The starting design was a 64-residue minibinder modelled against a Mesorhizobium enzyme resembling the ribosomal protein S18 acetylase RimI.

Target sequence: MAEDRIIVRRAQATDIPALKQVLQETFQGTWLPNITEGAAQRYVESDTGGRYVDQSWPEFAVAEIDGGVAGLIHWRADFIEALHVMASRQGQGVGRKLLSHAERAIAAAGFVQARLETDTFNLRSQTLYKAVGYVEKDRYPDDEWDSGFTTVLFEKRL

Starting binder: MSAASRLIELMAEFGLLEGHRDRIRKLKKAAKEGDYSGISPEEREVLAFILEHEDEEDFLFMKA

The predicted pose of the binder on its target:
Amino acid sequence: MAEDRIIVRRAQATDIPALKQVLQETFQGTWLPNITEGAAQRYVESDTGGRYVDQSWPEFAVAEIDGGVAGLIHWRADFIEALHVMASRQGQGVGRKLLSHAERAIAAAGFVQARLETDTFNLRSQTLYKAVGYVEKDRYPDDEWDSGFTTVLFEKRL
Amino acid sequence: MSAASRLIELMAEFGLLEGHRDRIRKLKKAAKEGDYSGISPEEREVLAFILEHEDEEDFLFMKA
């Protein structure tokens, strides 16, 4: 019943402000408390979240609850690039439904696995991924962001 | 079309799309170390594209 209220659809241009808000909330709630001051400053000064949405929004799927955007997912090929759920909507199955949507699309495109990266400090996301069948496969320094933290690679056979 | 999407299309043309993020990471490491042993001609073209569009790939930093 609660998950029946969650509608997953392709992103539309009119979603752009809401998509930027989702990323801003997750940056402030999850990343900002855990990353270096330098990494946080680079993210804000370059408008990384805003530029990402502007360039990539046509590739996003969104979750709606009662007509409002609750979260987003983005994937390319067999890799889930981003999965973000507004704090007020967490714990309601939004992340699981977005993952299921992307996994079906990845499998339909002919890939046998779905892959994703998250940070070791992101315990909520890791709990979700393990609960839905992802397995940790590797850890490595976050050289891409230069955050000083460790990236965890998860994989799920589809 | 973004550089990231064009990279995906290029890798698909070469049959390199399965596990593409791991392949990209390995190619970037090879370039940083100057050790191209085991890098195919197709992978060298992929790497050339990556290096040409380096600034646009910063958007791959968004994590799940």
């Amino acid at each position: 019943m609660a998950e029946d209220r969650i509608i997953v659809r392709r992103a539309q241009a009119t979603d752009i402000p809401a998509l930027k808000q989702v990323l801003q909330e997750t940056f402030q709630g999850t990343w900002l408390p855990n990353i270096t001051e330098g990494a946080a400053q680079r993210y804000v000064e370059s408008d990384t979240g805003g530029r990402y949405v502007d360039q990539s929004w046509p590739e996003f799927a969104v979750a709606e609850i009662d007509g409002g955007v609750a979260g987003l997912i983005h994937w390319r090929a067999d890799f889930i690039e981003a999965l973000h759920v507004m704090a007020s909507r967490q714990g309601q199955g939004v992340g699981r439904k977005l993952l299921s949507h992307a996994e079906r699309a990845i499998a339909a495109a002919g890939f046998v696995q779905a892959r994703l990266e998250t940070d070791t400090f992101n315990l909520r996301s890791q709990t979700l991924y393990k609960a839905v069948g992802y397995v940790e496969k590797d850890r490595y320094p976050d050289d891409e962001w230069d955050s000083g933290f460790t990236t965890v690679l998860f994989e799920k056979r589809l | 079309m973004s550089a990231a999407s064009r990279l995906i299309e290029l890798m698909a043309e070469f049959g390199l799309l399965e596990g593409h993020r791991d392949r990209i990471r390995k190619l970037k490491k090879a370039a940083k170390e100057g050790d191209y042993s085991g890098i195919s001609p197709e992978e060298r073209e992929v790497l050339a594209f990556i290096l040409e569009h380096e600034d646009e790939e910063d958007f791959l930093f968004m994590k799940a």

Every structure and binding outcome here was computed rather than measured.

The binder's first helix rested Ile8 on target Arg76, and the following loop set Leu17 against target Ala77 and Phe111. From the second helix, Arg21, Arg25 and Lys28 formed salt bridges with target glutamates. In the binder's C-terminal tail, Met62 lay against target Leu23 and Tyr52, while Lys63 paired with target Asp119 and Asp142. Each change below was made to the binder that was the current lead at the time.

## Variant 1: Leu60Phe

In predicted binding, Leu60Phe placed about level with the starting design, which remained the current lead. This tail leucine had only grazed target Arg76 and Glu81, whereas phenylalanine lay against target Trp145. Meanwhile, binder Arg25 lost its salt bridge to target Glu117 and its hydrogen bond to target Tyr140, so gains and losses may have cancelled.

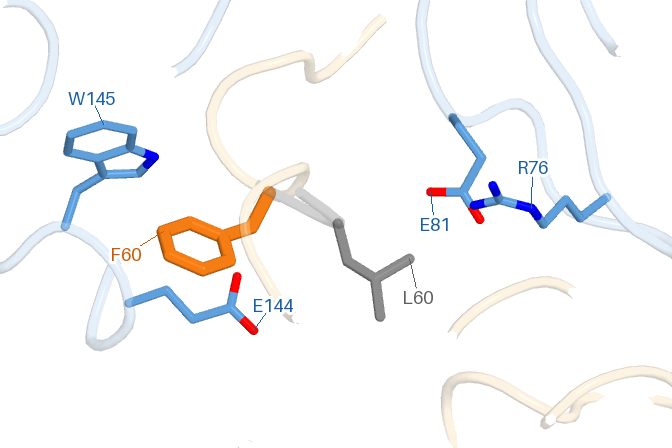
Leu60Phe, with the old side chain in gray, the new one in orange, and target Arg76, Glu81, Glu144 and Trp145 in blue. Each close-up shows one of several predicted models, with close polar atoms joined by dashes; the description keeps to bonds found in a majority of the models.

## Variant 2: Met62Tyr

Against the current lead, Met62Tyr was predicted to make a better binder, and it was kept. Tyrosine retained methionine's contacts with target Leu23 and Tyr52, reached the target's Tyr43, Ala82, His84 and Trp145, and hydrogen-bonded to that Tyr43. A ring with a polar tip probably filled this aromatic pocket better than a slim, flexible chain.

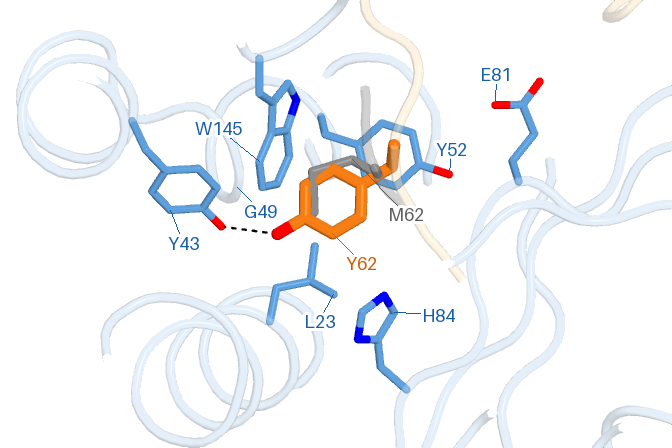
Met62Tyr among target Leu23, Tyr43, Tyr52, His84 and Trp145.

## Variant 3: Ala4Val

The Ala4Val variant was computed to bind more tightly than the current lead and replaced it. In the first helix, alanine had hardly reached target Gln55 and Arg76, while valine settled against the arginine. The added nonpolar contact apparently outweighed a lost hydrogen bond between binder Ser5 and that same arginine.

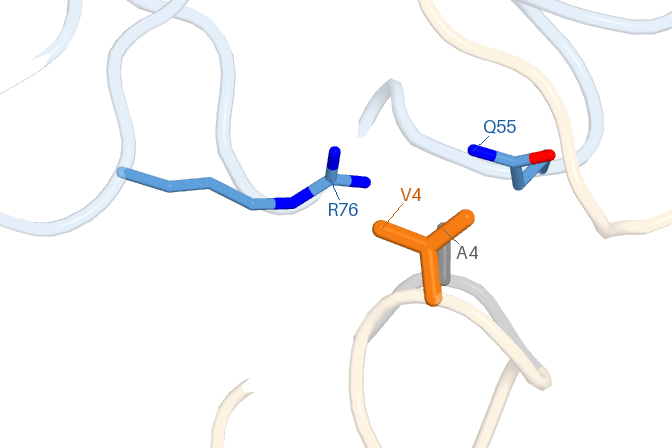
Ala4Val beside target Gln55 and Arg76.

## Variant 4: Val4Asp

Val4Asp yielded a binder expected to grip less firmly than the current lead, so valine stayed. Aspartate exchanged packing against target Arg76 for a salt bridge to it and a hydrogen bond to target Gln55. These may not have repaid the cost of stripping water from a charge, and binder Ser5 also lost its hydrogen bond to target Glu59.

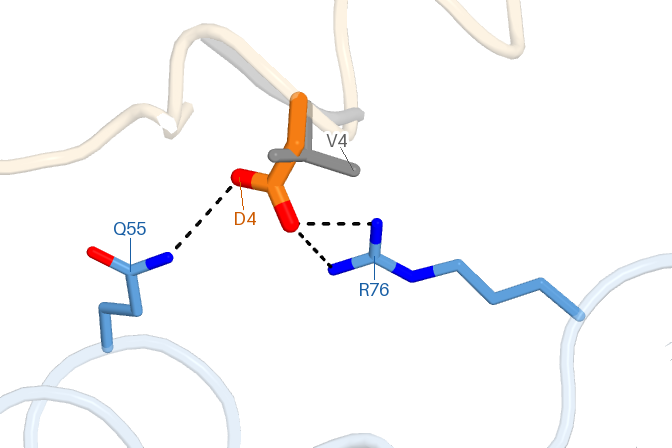
Val4Asp beside target Gln55 and Arg76.

## Variant 5: Phe59Ile

Phe59Ile left the modelled hold looser than the current lead's and was dropped. Both residues merely brushed target Gln55 from the tail, and binder Asp22 even gained a salt bridge to target Arg115. The contacts did not explain this result.

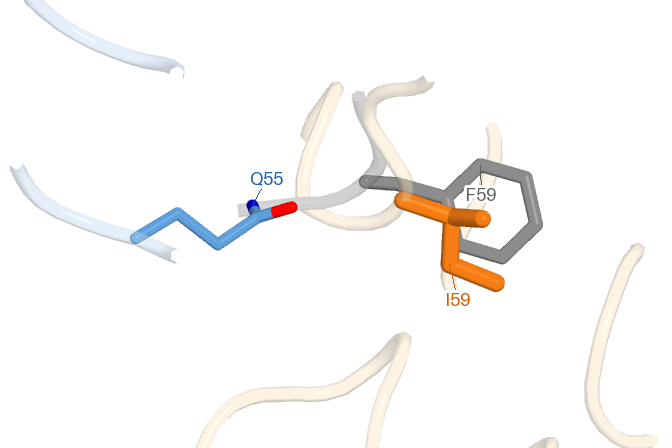
Phe59Ile near target Gln55.

## Variant 6: Lys63Met

The prediction for Lys63Met placed it far below the current lead, so lysine stayed. Lysine had formed salt bridges with target Asp119 and Asp142 while lying against target Trp31 and Trp145. The variant could not be positioned reliably, leaving no new contacts to interpret, but losing the positive charge was a plausible cause.

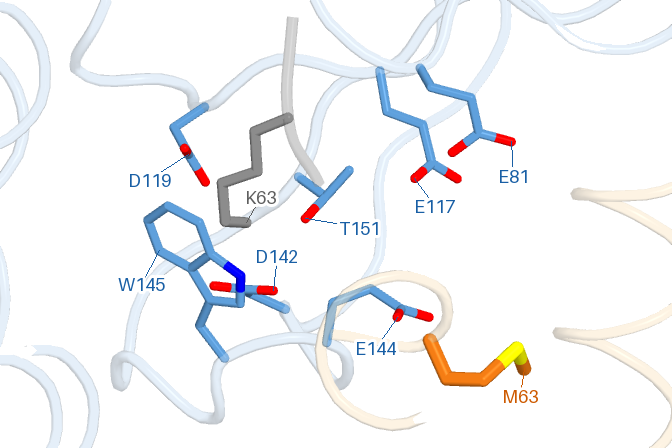
Lys63Met laid onto the earlier design's pose, near target Asp119, Asp142 and Trp145.

## Variant 7: Asp22Leu

Asp22Leu was predicted to improve on the current lead and was carried forward with Val4 and Tyr62. Aspartate had found no steady partner from the second helix, whereas leucine nestled against target Phe79 and Leu153. Covering this hydrophobic patch likely helped, as may binder His20's new contacts with target Arg76 and Phe79.

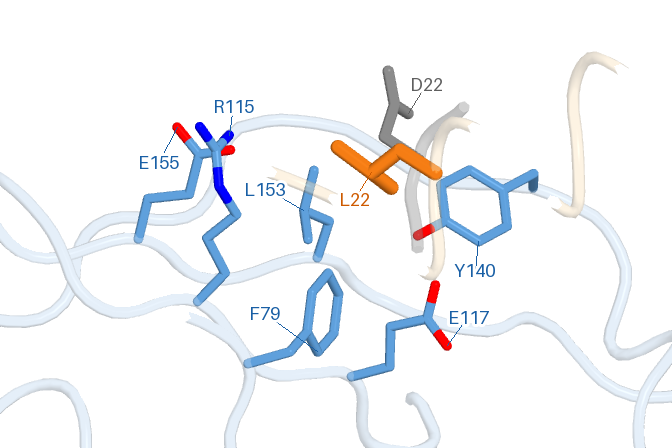
Asp22Leu with target Phe79, Arg115, Leu153 and Glu155.

## Variant 8: Tyr62Gly

Compared with the current lead, the Tyr62Gly variant bound more weakly in the model and was set aside. Glycine gave up the ring's packing and its hydrogen bond to target Tyr43, and only skimmed target Glu81. Binder Phe61 picked up contacts with target Thr48 and Tyr52, seemingly too little to compensate.

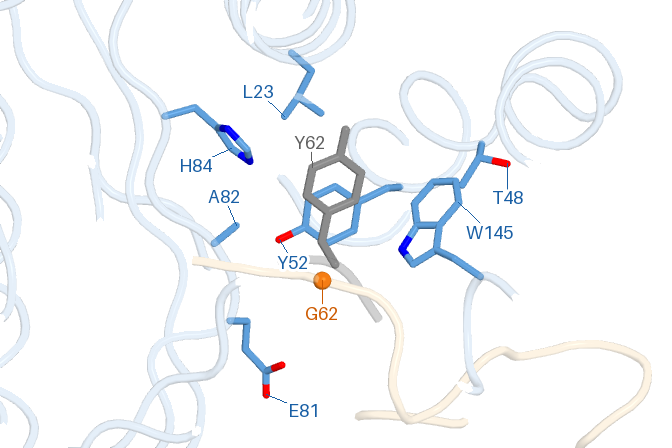
Tyr62Gly among target Leu23, Tyr52, Glu81, His84 and Trp145.

## Variant 9: Leu17Lys

Leu17Lys gave a weaker predicted grip than the current lead and was not kept. The loop leucine had touched both Ala77 and Phe111 on the target, but lysine held only Phe111. A charged chain was presumably a poorer match for this small nonpolar surface.

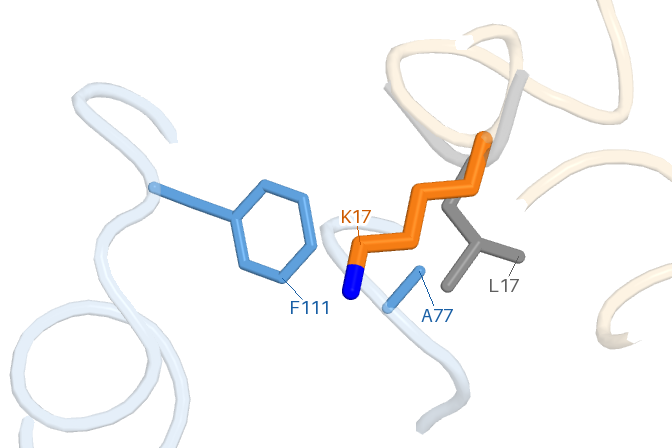
Leu17Lys beside target Ala77 and Phe111.

## Variant 10: His20Arg

His20Arg left the computed hold far looser than the current lead's, so histidine stayed. From the second helix, histidine had rested on target Arg76 and Phe79 and hydrogen-bonded to target Glu81. Arginine made a salt bridge with that glutamate but lost the Phe79 contact, and binder Ser2 and Ser5 let go of target Gln55 and Glu59, respectively. The longer side chain may have disturbed how the helices sat.

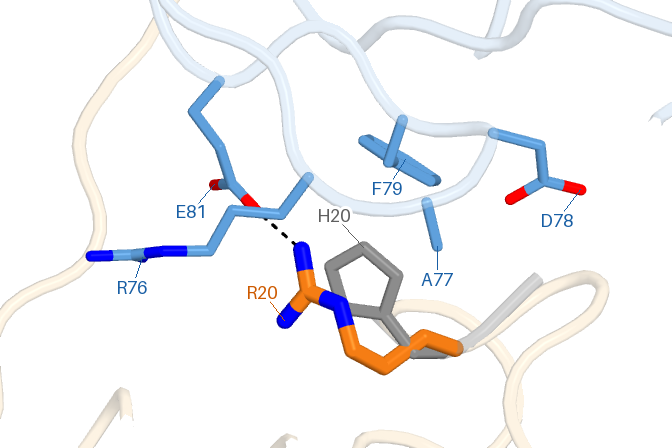
His20Arg with target Arg76, Phe79 and Glu81.

## Variant 11: Lys63Leu

Modelling put Lys63Leu far below the current lead, and it was discarded. No trustworthy bound arrangement emerged. Leucine offered nonpolar bulk but could not replace lysine's salt bridges to target Asp119 and Asp142, which again suggested a need for charge.

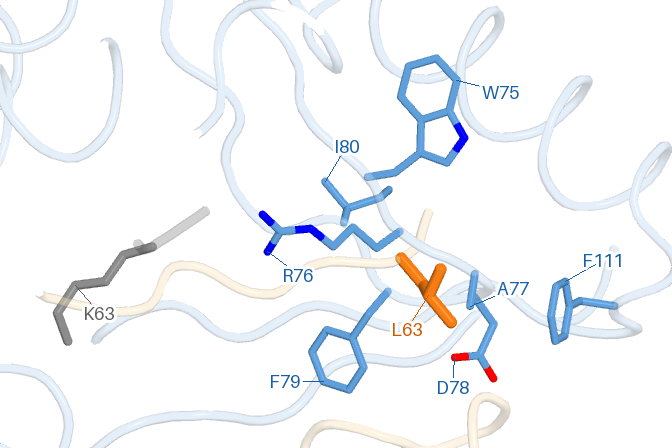
Lys63Leu laid onto the earlier design's pose, with target Trp75, Arg76, Phe79 and Phe111 drawn.

## Variant 12: Ile8Leu

Against the current lead, Ile8Leu was predicted to leave binding about unchanged, and isoleucine stayed. Both isomers leaned on target Arg76 from the first helix, so the position of the branch seemed to matter little.

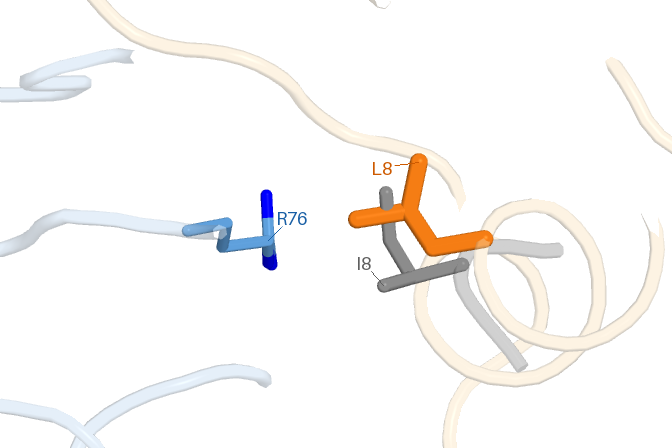
Ile8Leu beside target Arg76.

## Variant 13: Lys63Phe

The Lys63Phe variant was computed to bind far more weakly than the current lead and was rejected. It had no dependable placement on the target. A ring might have seemed suited to target Trp31 and Trp145, but like methionine and leucine, it offered no charge to the target aspartates that lysine had engaged.

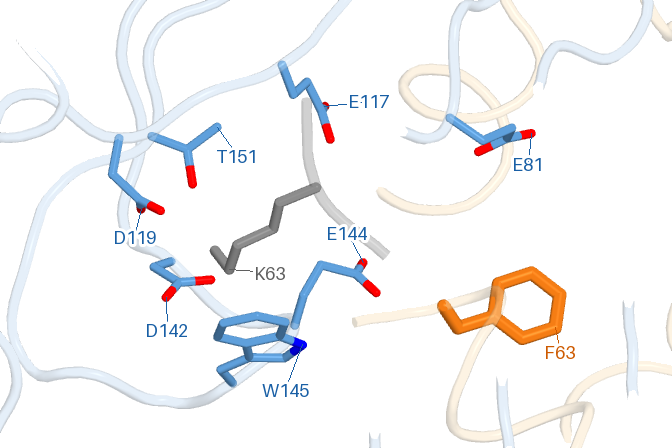
Lys63Phe laid onto the earlier design's pose, near target Asp119, Asp142 and Trp145.

## Variant 14: Tyr62Phe

Tyr62Phe yielded a binder predicted to grip less firmly than the current lead, so tyrosine stayed. Phenylalanine kept all the ring's packing partners and added target Trp31, but could not hydrogen-bond to target Tyr43. This pointed to a role for the hydroxyl, although binder His20 also lost its hydrogen bond to target Glu81.

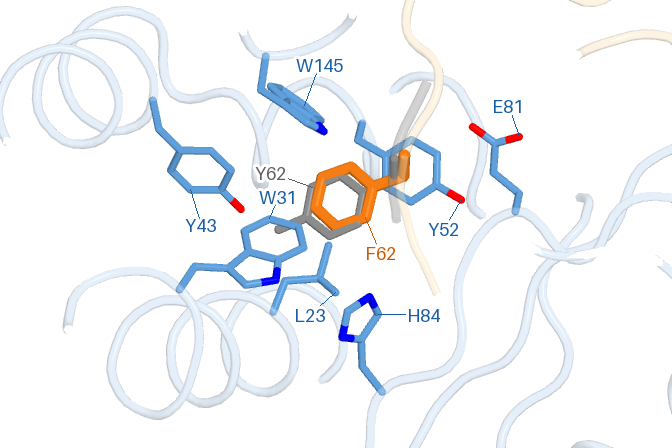
Tyr62Phe among target Leu23, Trp31, Tyr43, Tyr52 and Trp145.

## Variant 15: Arg21Tyr

Arg21Tyr loosened the expected hold relative to the current lead and was dropped. In the second helix, tyrosine still lay against target Phe79, touched target Glu117 and hydrogen-bonded to target Glu144. Arginine's salt bridges to target Glu81 and Glu117 were gone, however, and this acidic stretch probably preferred a positive partner.

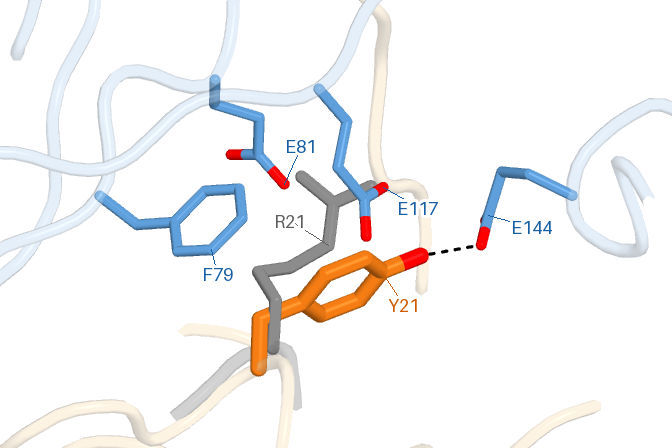
Arg21Tyr with target Phe79, Glu81, Glu117 and Glu144.

## Variant 16: Leu22Met

In predicted binding, Leu22Met fell below the current lead, so leucine stayed. Methionine kept the contact with target Leu153 but lost target Phe79. Branched leucine apparently spanned the patch in a way that neither methionine nor aspartate did.

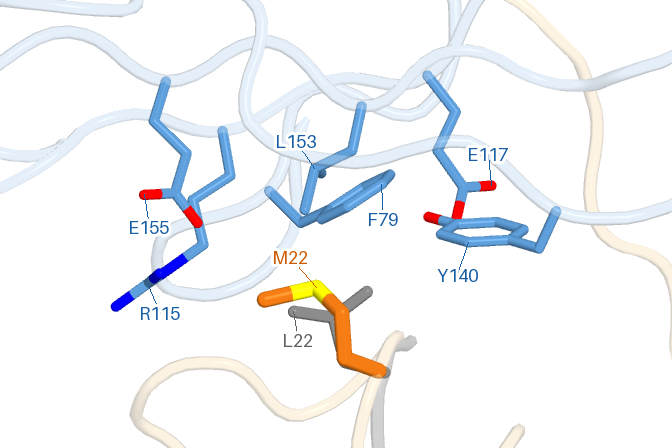
Leu22Met with target Phe79, Arg115, Leu153 and Glu155.

## Variant 17: Phe61Tyr

Phe61Tyr was predicted to make about as good a binder as the current lead and was not adopted. The tail ring stayed against target Glu144 and added target Glu81. Binder His20 lost its packing against target Arg76 and its hydrogen bond to target Glu81, perhaps offsetting the gain.

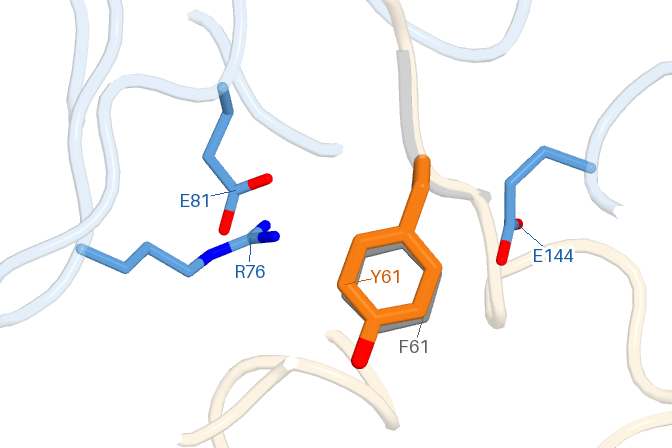
Phe61Tyr near target Arg76, Glu81 and Glu144.

## What the predictions favored

The best design combined Ala4Val, Asp22Leu and Met62Tyr. Its predicted binding was far better than the starting design's, and its interface was modelled with confidence.

Final binder: MSAVSRLIELMAEFGLLEGHRLRIRKLKKAAKEGDYSGISPEEREVLAFILEHEDEEDFLFYKA

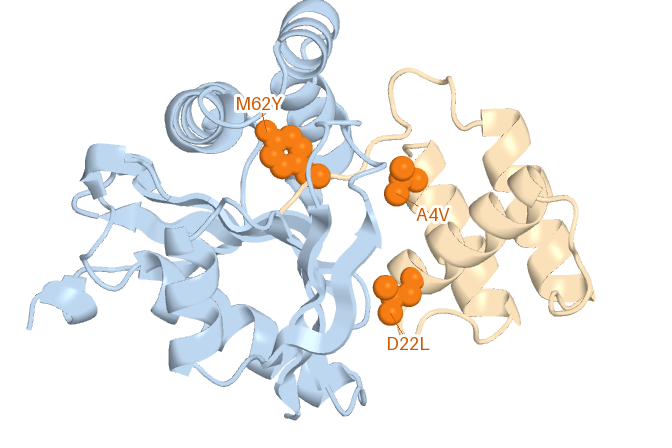
The final complex, with the target in pale blue, the binder in pale orange, and the side chains changed from the start as orange spheres.

In the binder's tail, the predictions favored tyrosine at 62, filling the aromatic pocket and hydrogen-bonding to target Tyr43, and lysine at 63, facing target Asp119 and Asp142. In the second helix, they favored histidine at 20 against target Phe79, arginine at 21 for target Glu81 and Glu117, and leucine at 22 across target Phe79 and Leu153. Binder Val4 and Leu17 supplied further nonpolar packing, and phenylalanine beat isoleucine at 59 for unclear reasons. Binder positions 8, 60 and 61 each tolerated the one replacement tried.

The predictions argued most strongly against a hydrophobic residue at binder position 63 or arginine at 20. They also disfavored removing the ring or hydroxyl at 62, giving up the charge at 21, and putting charged residues in place of snug nonpolar ones at 4, 17 or 22, even when that bought a salt bridge.